# Mutating a minibinder against a nucleotidyltransferase

Target, a nucleotidyltransferase: MRASEILAANRQRVLGIVEAHGARNVRVFGSVLRGADKEGSDVDLLVDMPAGTSLFDIAGLQLELQDALGIKVDLCTEGELHLLLKDEILAEARPL

Starting minibinder: SEEEKEKFRKYILLALSKALGPKEGKKYLEENAPDLDNEELLEKVFEEYPDKFSEKDYKYFINQ

All structures and outcomes described here came from computation, with nothing measured by experiment.

## Design 1: A19Y

A19, in the binder's first helix, only grazed target L55. Replacing it with tyrosine made predicted binding far weaker. The model could no longer place the binder with confidence, so there were no new contacts to interpret. One possibility is that the aromatic ring needed more room than this edge of the interface offered. The starting design remained the current lead.

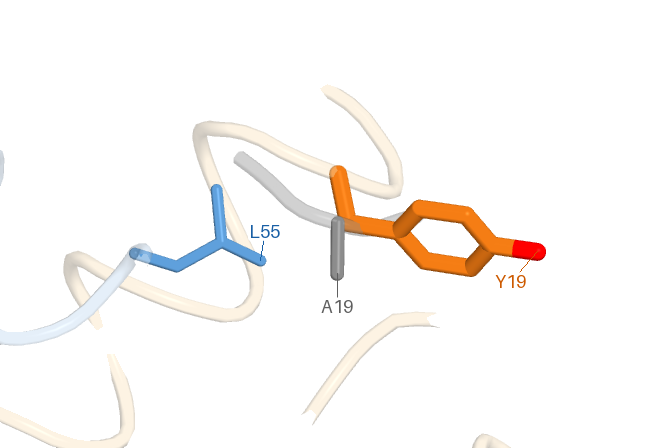
A19Y near target L55, with the old side chain in gray, the new one in orange and the target in blue. Here and below, any dashes link polar atoms that lie close in one sampled model; a bond that most other predictions lack is treated as absent in the text.

## Design 2: Y11I and K56A

Binder Y11, in helix 1, lay against target F56, A59, G60 and L63 and hydrogen-bonded to the backbone of F56. Binder K56, in helix 4, touched G52 in a target loop. With isoleucine and alanine in their respective places, predicted binding was far stronger, and this design became the current lead.

I11 kept target F56, G60 and L63 while giving up A59 and the hydrogen bond, and A56 met both G52 and S54. Elsewhere, binder A15 reached target L55 and binder F61 reached target F56. The smaller side chains may have let the surfaces settle closer, though this design alone could not apportion the credit.

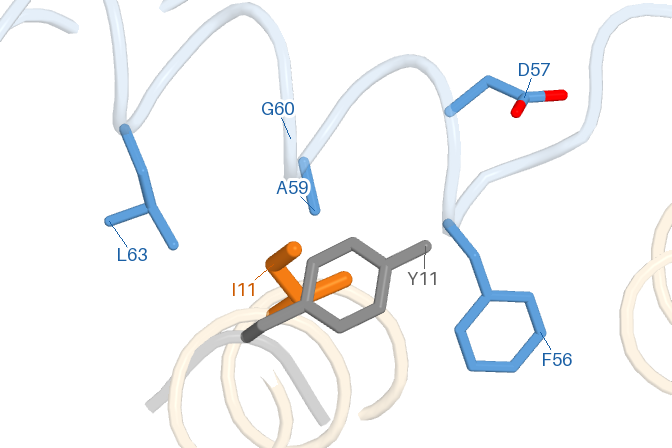
Y11I with target F56, D57, A59, G60 and L63.

## Design 3: A56K

Binder A56, resting on target G52 and S54, was changed back to lysine while I11 stayed. By the model, this design was less likely to bind than the current lead.

The lysine touched target G52, T53 and S54, but binder Y60 lost target S54 and binder F61 lost target F56. A long side chain may have propped helix 4 away from the target. This reversal showed that alanine at position 56 helped in its own right.

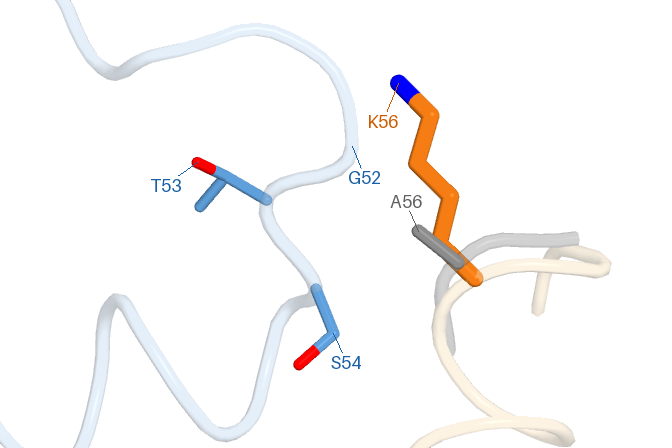
A56K beside target G52, T53 and S54.

## Design 4: A56L and D57E

Two neighbors in helix 4 were enlarged to leucine and glutamate. Binder A56 had touched target G52 and S54, while binder D57 had contacted target L55 and F56 and hydrogen-bonded to the L55 backbone. Predicted binding became much weaker, and the pair was discarded.

L56 found no stable partner, E57 touched only target S54, and binder Y60 lost target S54, F56 and D57. Helix 4 seemed to have lost its seating, for which either mutation could have been responsible.

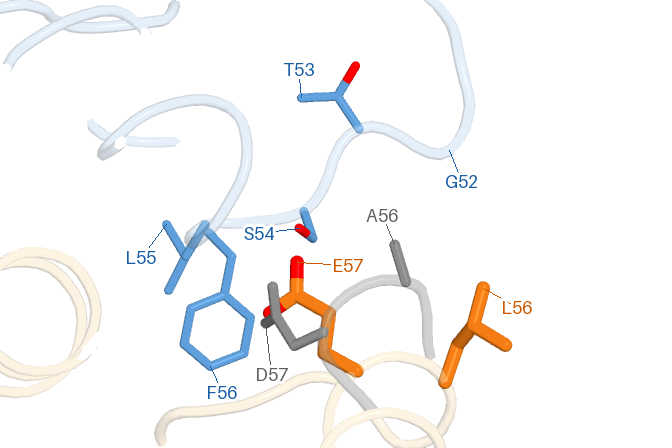
A56L and D57E with target G52, T53, S54, L55 and F56.

## Design 5: D57E

Glutamate alone now replaced binder D57, the residue that touched target L55 and F56 and bonded to the L55 backbone. The model judged this design far less likely to bind than the current lead.

E57 touched target S54 but made no backbone hydrogen bond. Binder A56 came off the target loop and Y60 lost target S54, although binder F53 gained target F56. Since the charge was unchanged, geometry was the likely cause. Backbone NH groups at the start of a helix, where target L55 lies, welcome a precisely placed acceptor, and an extra methylene can spoil that placement.

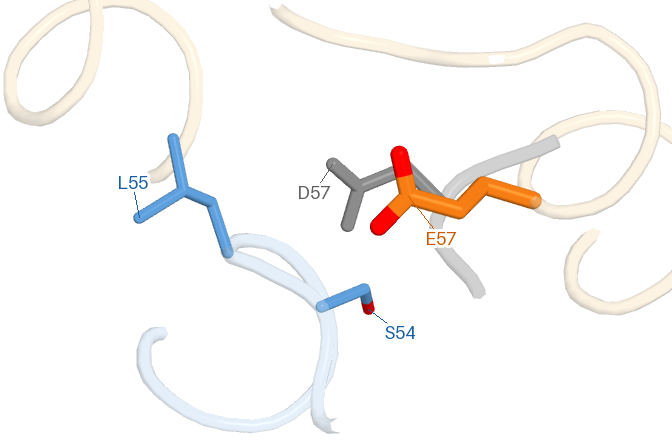
D57E near target S54 and L55, with the old binder superimposed on the new pose.

## Design 6: K10V and D57W

Valine replaced binder K10, which brushed target L63 from helix 1, and tryptophan replaced binder D57, the hydrogen-bond partner of the target L55 backbone. Predicted binding was far weaker, so neither was kept.

No reliable arrangement of the complex emerged. Tryptophan is bulky and cannot accept a hydrogen bond as aspartate does, which made it the likelier culprit given the sensitivity seen with D57E. A contribution from K10V could not be excluded.

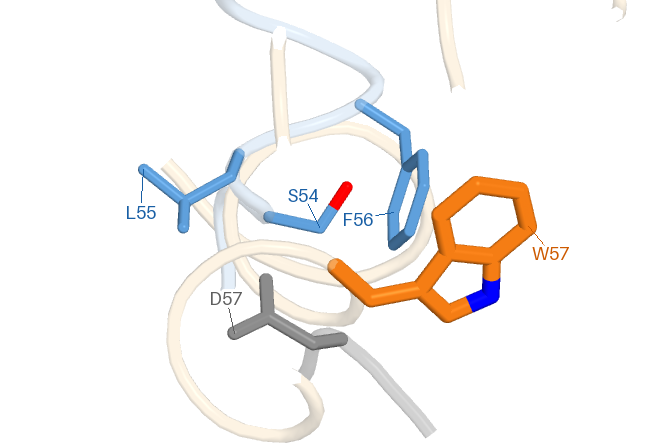
D57W near target S54, L55 and F56, with the variant superimposed on the earlier design's pose.

## Design 7: K10W and K18V

Two lysines in binder helix 1 became tryptophan and valine. K10 had scarcely reached target L63. K18 had lain along target I58, hydrogen-bonded to Q62 and the backbone of strand residue L75, and formed a salt bridge with E80. The result was much less likely to bind, by the model, and was dropped.

The binder's position was too uncertain to assign contacts. Valine has neither the reach nor the charged tip for the polar bonds of K18, a plausible explanation, although the tryptophan may also have interfered.

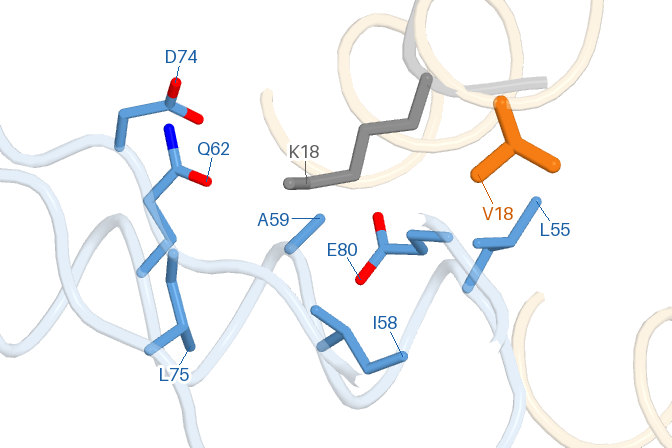
K18V among target residues including I58, Q62, L75 and E80, with the variant overlaid on the earlier design's pose.

## Design 8: L16Q and F61S

Binder L16 in helix 1 and F61 in helix 4 both touched target F56 in the current lead. Changing them to glutamine and serine weakened predicted binding greatly, and the lead stood.

The model found no dependable placement for this variant. Two polar substitutions may have degraded the hydrophobic surroundings of target F56 or loosened the packing between the binder's own helices. Their separate effects remained unknown.

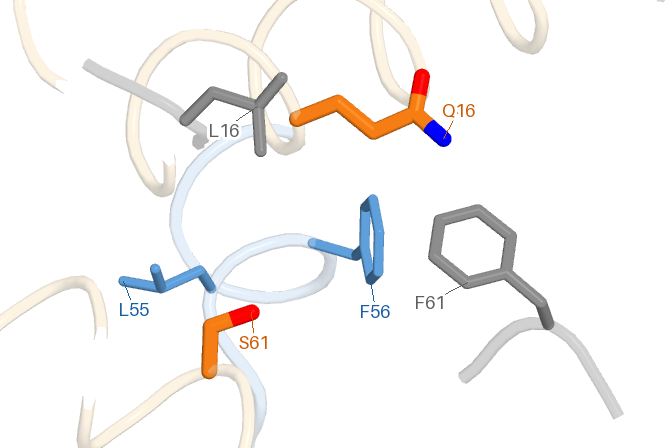
L16Q and F61S with target L55 and F56.

## Design 9: L14V and K18I

In helix 1, valine replaced binder L14, which lay on target A59, Q62 and L63. Isoleucine replaced binder K18, which linked target I58, Q62, L75 and E80. Predicted binding was weaker than for the current lead.

V14 retained target A59 and L63, whereas I18 only skimmed L55, I58 and E80. Binder F53 gained target L55, but binder Y60 and F61 lost target S54 and F56, respectively. Losing the lysine's hydrogen bonds and salt bridge probably mattered, though the shorter residue at position 14 could have shared the blame.

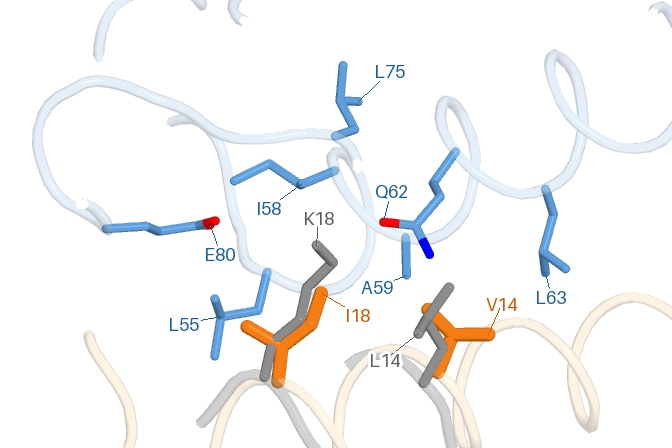
L14V and K18I with target L55, I58, A59, Q62, L63, L75 and E80.

## Design 10: Y60F

Binder Y60, in helix 4, contacted target S54, F56 and D57. Mutation to phenylalanine, which removed only the hydroxyl, gave stronger predicted binding. This became the current lead, carrying Y11I, K56A and Y60F.

F60 touched only target F56, and binder F61 lost its contact with that residue, so the contacts did not readily explain the gain. Perhaps the hydroxyl had been partly buried without a good hydrogen-bond partner, a cost that phenylalanine would avoid.

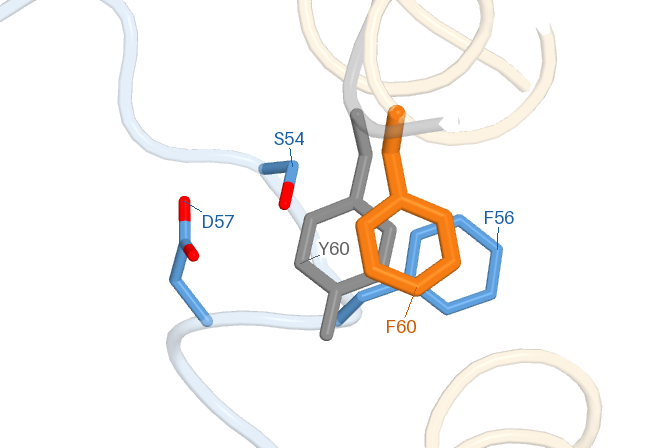
Y60F with target S54, F56 and D57.

## Design 11: K7R and I62R

Neither binder K7 in helix 1 nor I62 in helix 4 had a lasting contact with the target. Turning both into arginine left predicted binding about the same, and the current lead was retained.

R7 formed a salt bridge with target D67, while R62 remained without a partner. A salt bridge at the rim of an interface may bring little, because water already solvates both charges well.

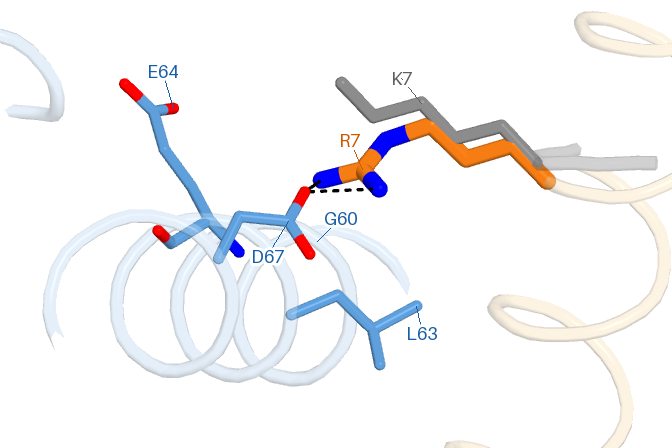
K7R with target G60, L63, E64 and D67.

## Design 12: E48A

Binder E48, in helix 3, made no consistent contact with the target. With alanine there, the model found the design about as likely to bind as before, and it was not adopted. A48 did not engage the target either, suggesting that this side chain mattered little to the interface.

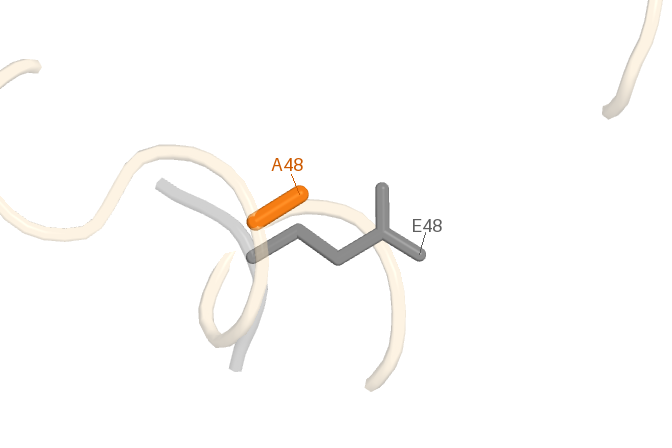
E48A, with no target residue near enough to be drawn.

## Design 13: L14R

Arginine was placed at binder position 14, where leucine had covered A59, Q62 and L63 on the target helix. Predicted binding weakened, so leucine stayed.

R14 kept target A59 and Q62, added a hydrogen bond to Q62 and a salt bridge with D74, and lost L63. Binder K18 also gained packing against target E80. The new polar bonds apparently did not repay the lost hydrophobic contact and the cost of drawing a charged group out of water.

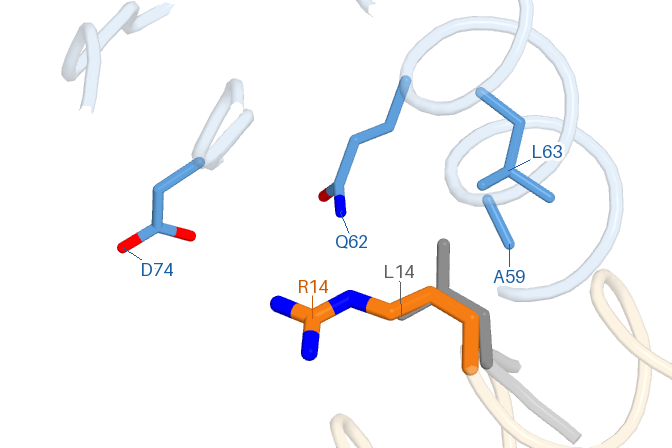
L14R with target A59, Q62, L63 and D74.

## Design 14: K7R

Binder K7, which had no regular target partner, was changed to arginine on its own. Predicted binding was essentially unchanged, and the mutation was not carried forward. The salt bridge with target D67 appeared again. Its lack of benefit here argued against the idea that I62R had masked a gain in design 11.

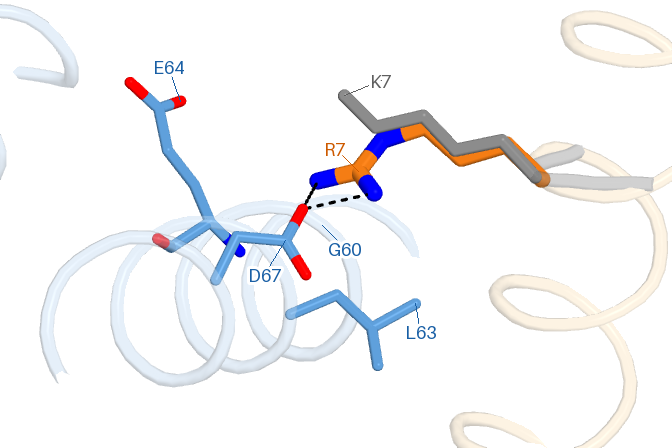
K7R beside target G60, L63, E64 and D67.

## Design 15: E47A

Alanine replaced binder E47, another helix 3 residue with no persistent target contact. The modelled likelihood of binding held level, and the current lead stayed. A47 likewise made no lasting contact, so the negative charge at this position appeared dispensable.

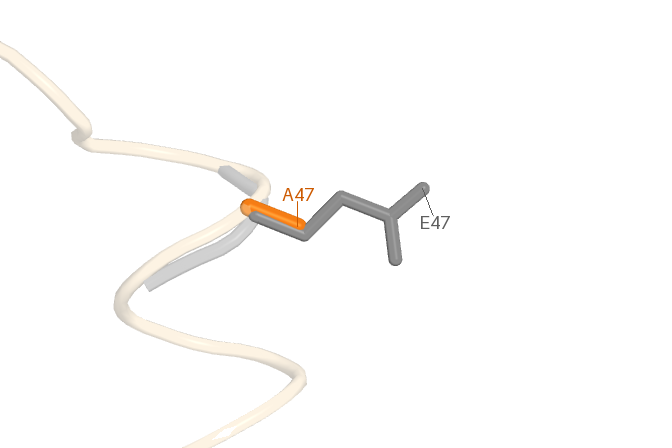
E47A, with no target residue close enough to appear.

## Design 16: L14I and K59E

Binder L14, lying on target A59, Q62 and L63, became isoleucine, and K59, a helix 4 residue without a stable target contact, became glutamate. Together they made no appreciable difference to predicted binding and were not kept.

I14 held target A59 and L63 but not Q62. Binder K10 gained target L63, while binder I12 lost target F56. A hydrophobic residue of leucine's size seemed adequate at position 14, unless the two mutations had offsetting effects.

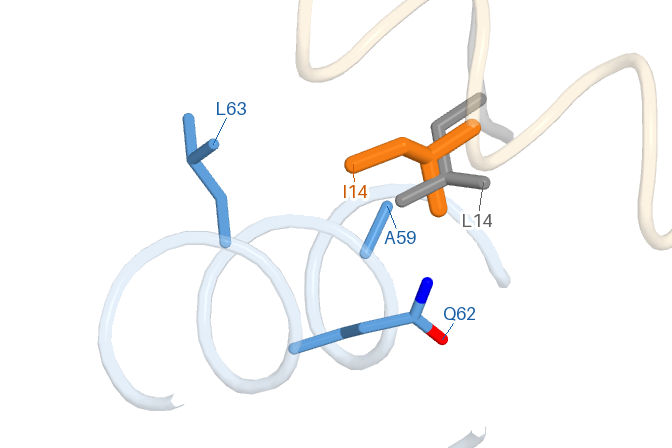
L14I with target A59, Q62 and L63.

## Design 17: K18R

Binder K18 touched target I58 and bonded to Q62, the L75 backbone and E80. Exchanging it for arginine preserved the positive charge. By the model, the design was less likely to bind, and lysine was retained.

R18 made the same set of contacts, so these offered no explanation. Elsewhere, binder L14 lost target L63 and binder F53 gained target L55, hinting that the larger guanidinium group had shifted the binder.

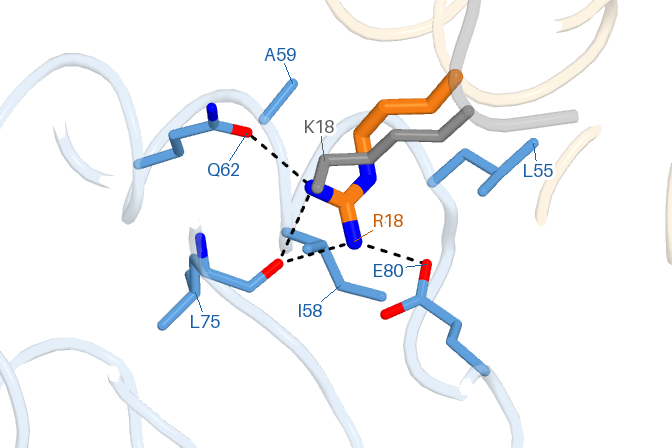
K18R with target L55, I58, A59, Q62, L75 and E80.

## Design 18: D57T and F60Y

Threonine replaced binder D57, which touched target L55 and bonded to its backbone, while binder F60, against target F56, reverted to tyrosine. Predicted binding fell far below that of the current lead.

The model could not settle on a trustworthy complex. Tyrosine had already proved less favorable at position 60, but it had been compatible with a well-defined interface. The further damage therefore probably involved threonine, whose uncharged, branched side chain may not have reproduced the aspartate's backbone bond.

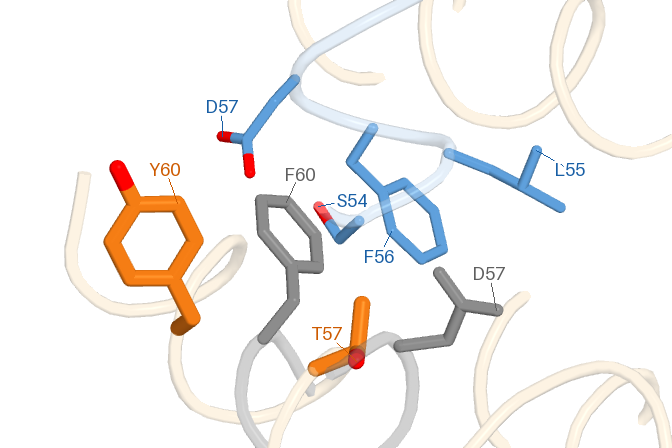
D57T and F60Y near target S54, L55, F56 and D57, with the variant overlaid on the earlier design's pose.

## Design 19: P34E and A56K

Glutamate replaced binder P34, a helix 2 residue with no sustained target contact, and lysine replaced binder A56, which sat on target G52 and S54. Predicted binding was weaker, and both were rejected.

E34 found no target partner. K56 touched target G52, T53 and S54 and hydrogen-bonded to the T53 backbone, but binder I12 lost target F56 and K18 lost target I58. The resemblance to design 3 suggested that lysine again gained local contacts at the expense of the wider fit, although P34E was never tested alone.

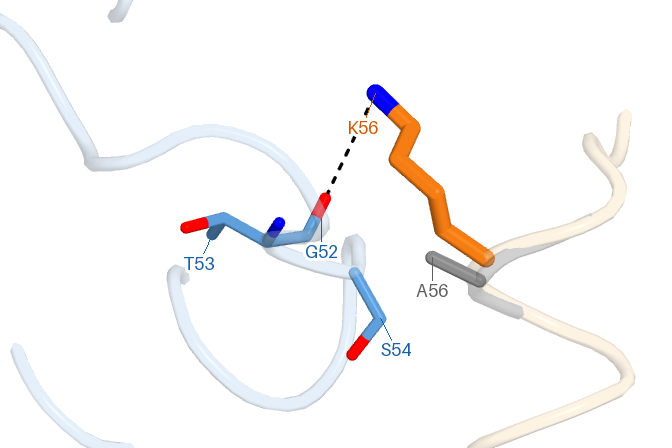
A56K with target G52, T53 and S54.

## The final design: Y11I, K56A and Y60F

Design 10 was the best overall, with a confidently modelled interface and far stronger predicted binding than the starting minibinder.

Final sequence: SEEEKEKFRKIILLALSKALGPKEGKKYLEENAPDLDNEELLEKVFEEYPDKFSEADYKFFINQ

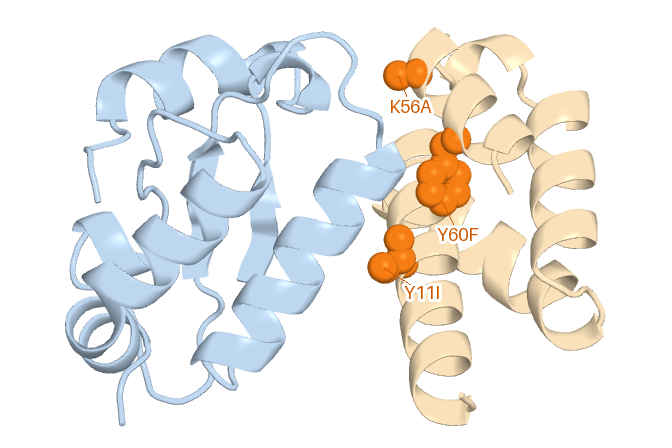
The whole final complex, with the target in pale blue, the binder in pale orange and the side chains changed by Y11I, K56A and Y60F as orange spheres.

## What this target wants from a binder

The predictions favored a hydrophobic surface built around target F56, supplied by binder I11, I12, A15, L42, F46 and F60. Binder I11 and L14 extended it along the target helix to A59, G60 and L63. Phenylalanine was preferred to tyrosine at binder position 60, and position 14 suited leucine, or apparently isoleucine, better than arginine.

Two polar binder residues flanked this surface. K18 reached target Q62, the L75 backbone and E80, and D57 bonded to the target L55 backbone. Every design that altered either had weaker predicted binding, even with the charge-preserving K18R or D57E, so exact length and shape seemed to matter.

The predictions also favored keeping alanine at binder position 56, against the target loop, and at position 19, beside target L55. They argued against larger residues at those sites and against making binder L16 and F61 polar together. Removing a charge at binder position 47 or 48 brought nothing, and designs with extra polar bonds from positions 7, 14 or 56 fared no better, or worse. Preserving the fit of the whole interface appeared to count for more than adding a contact.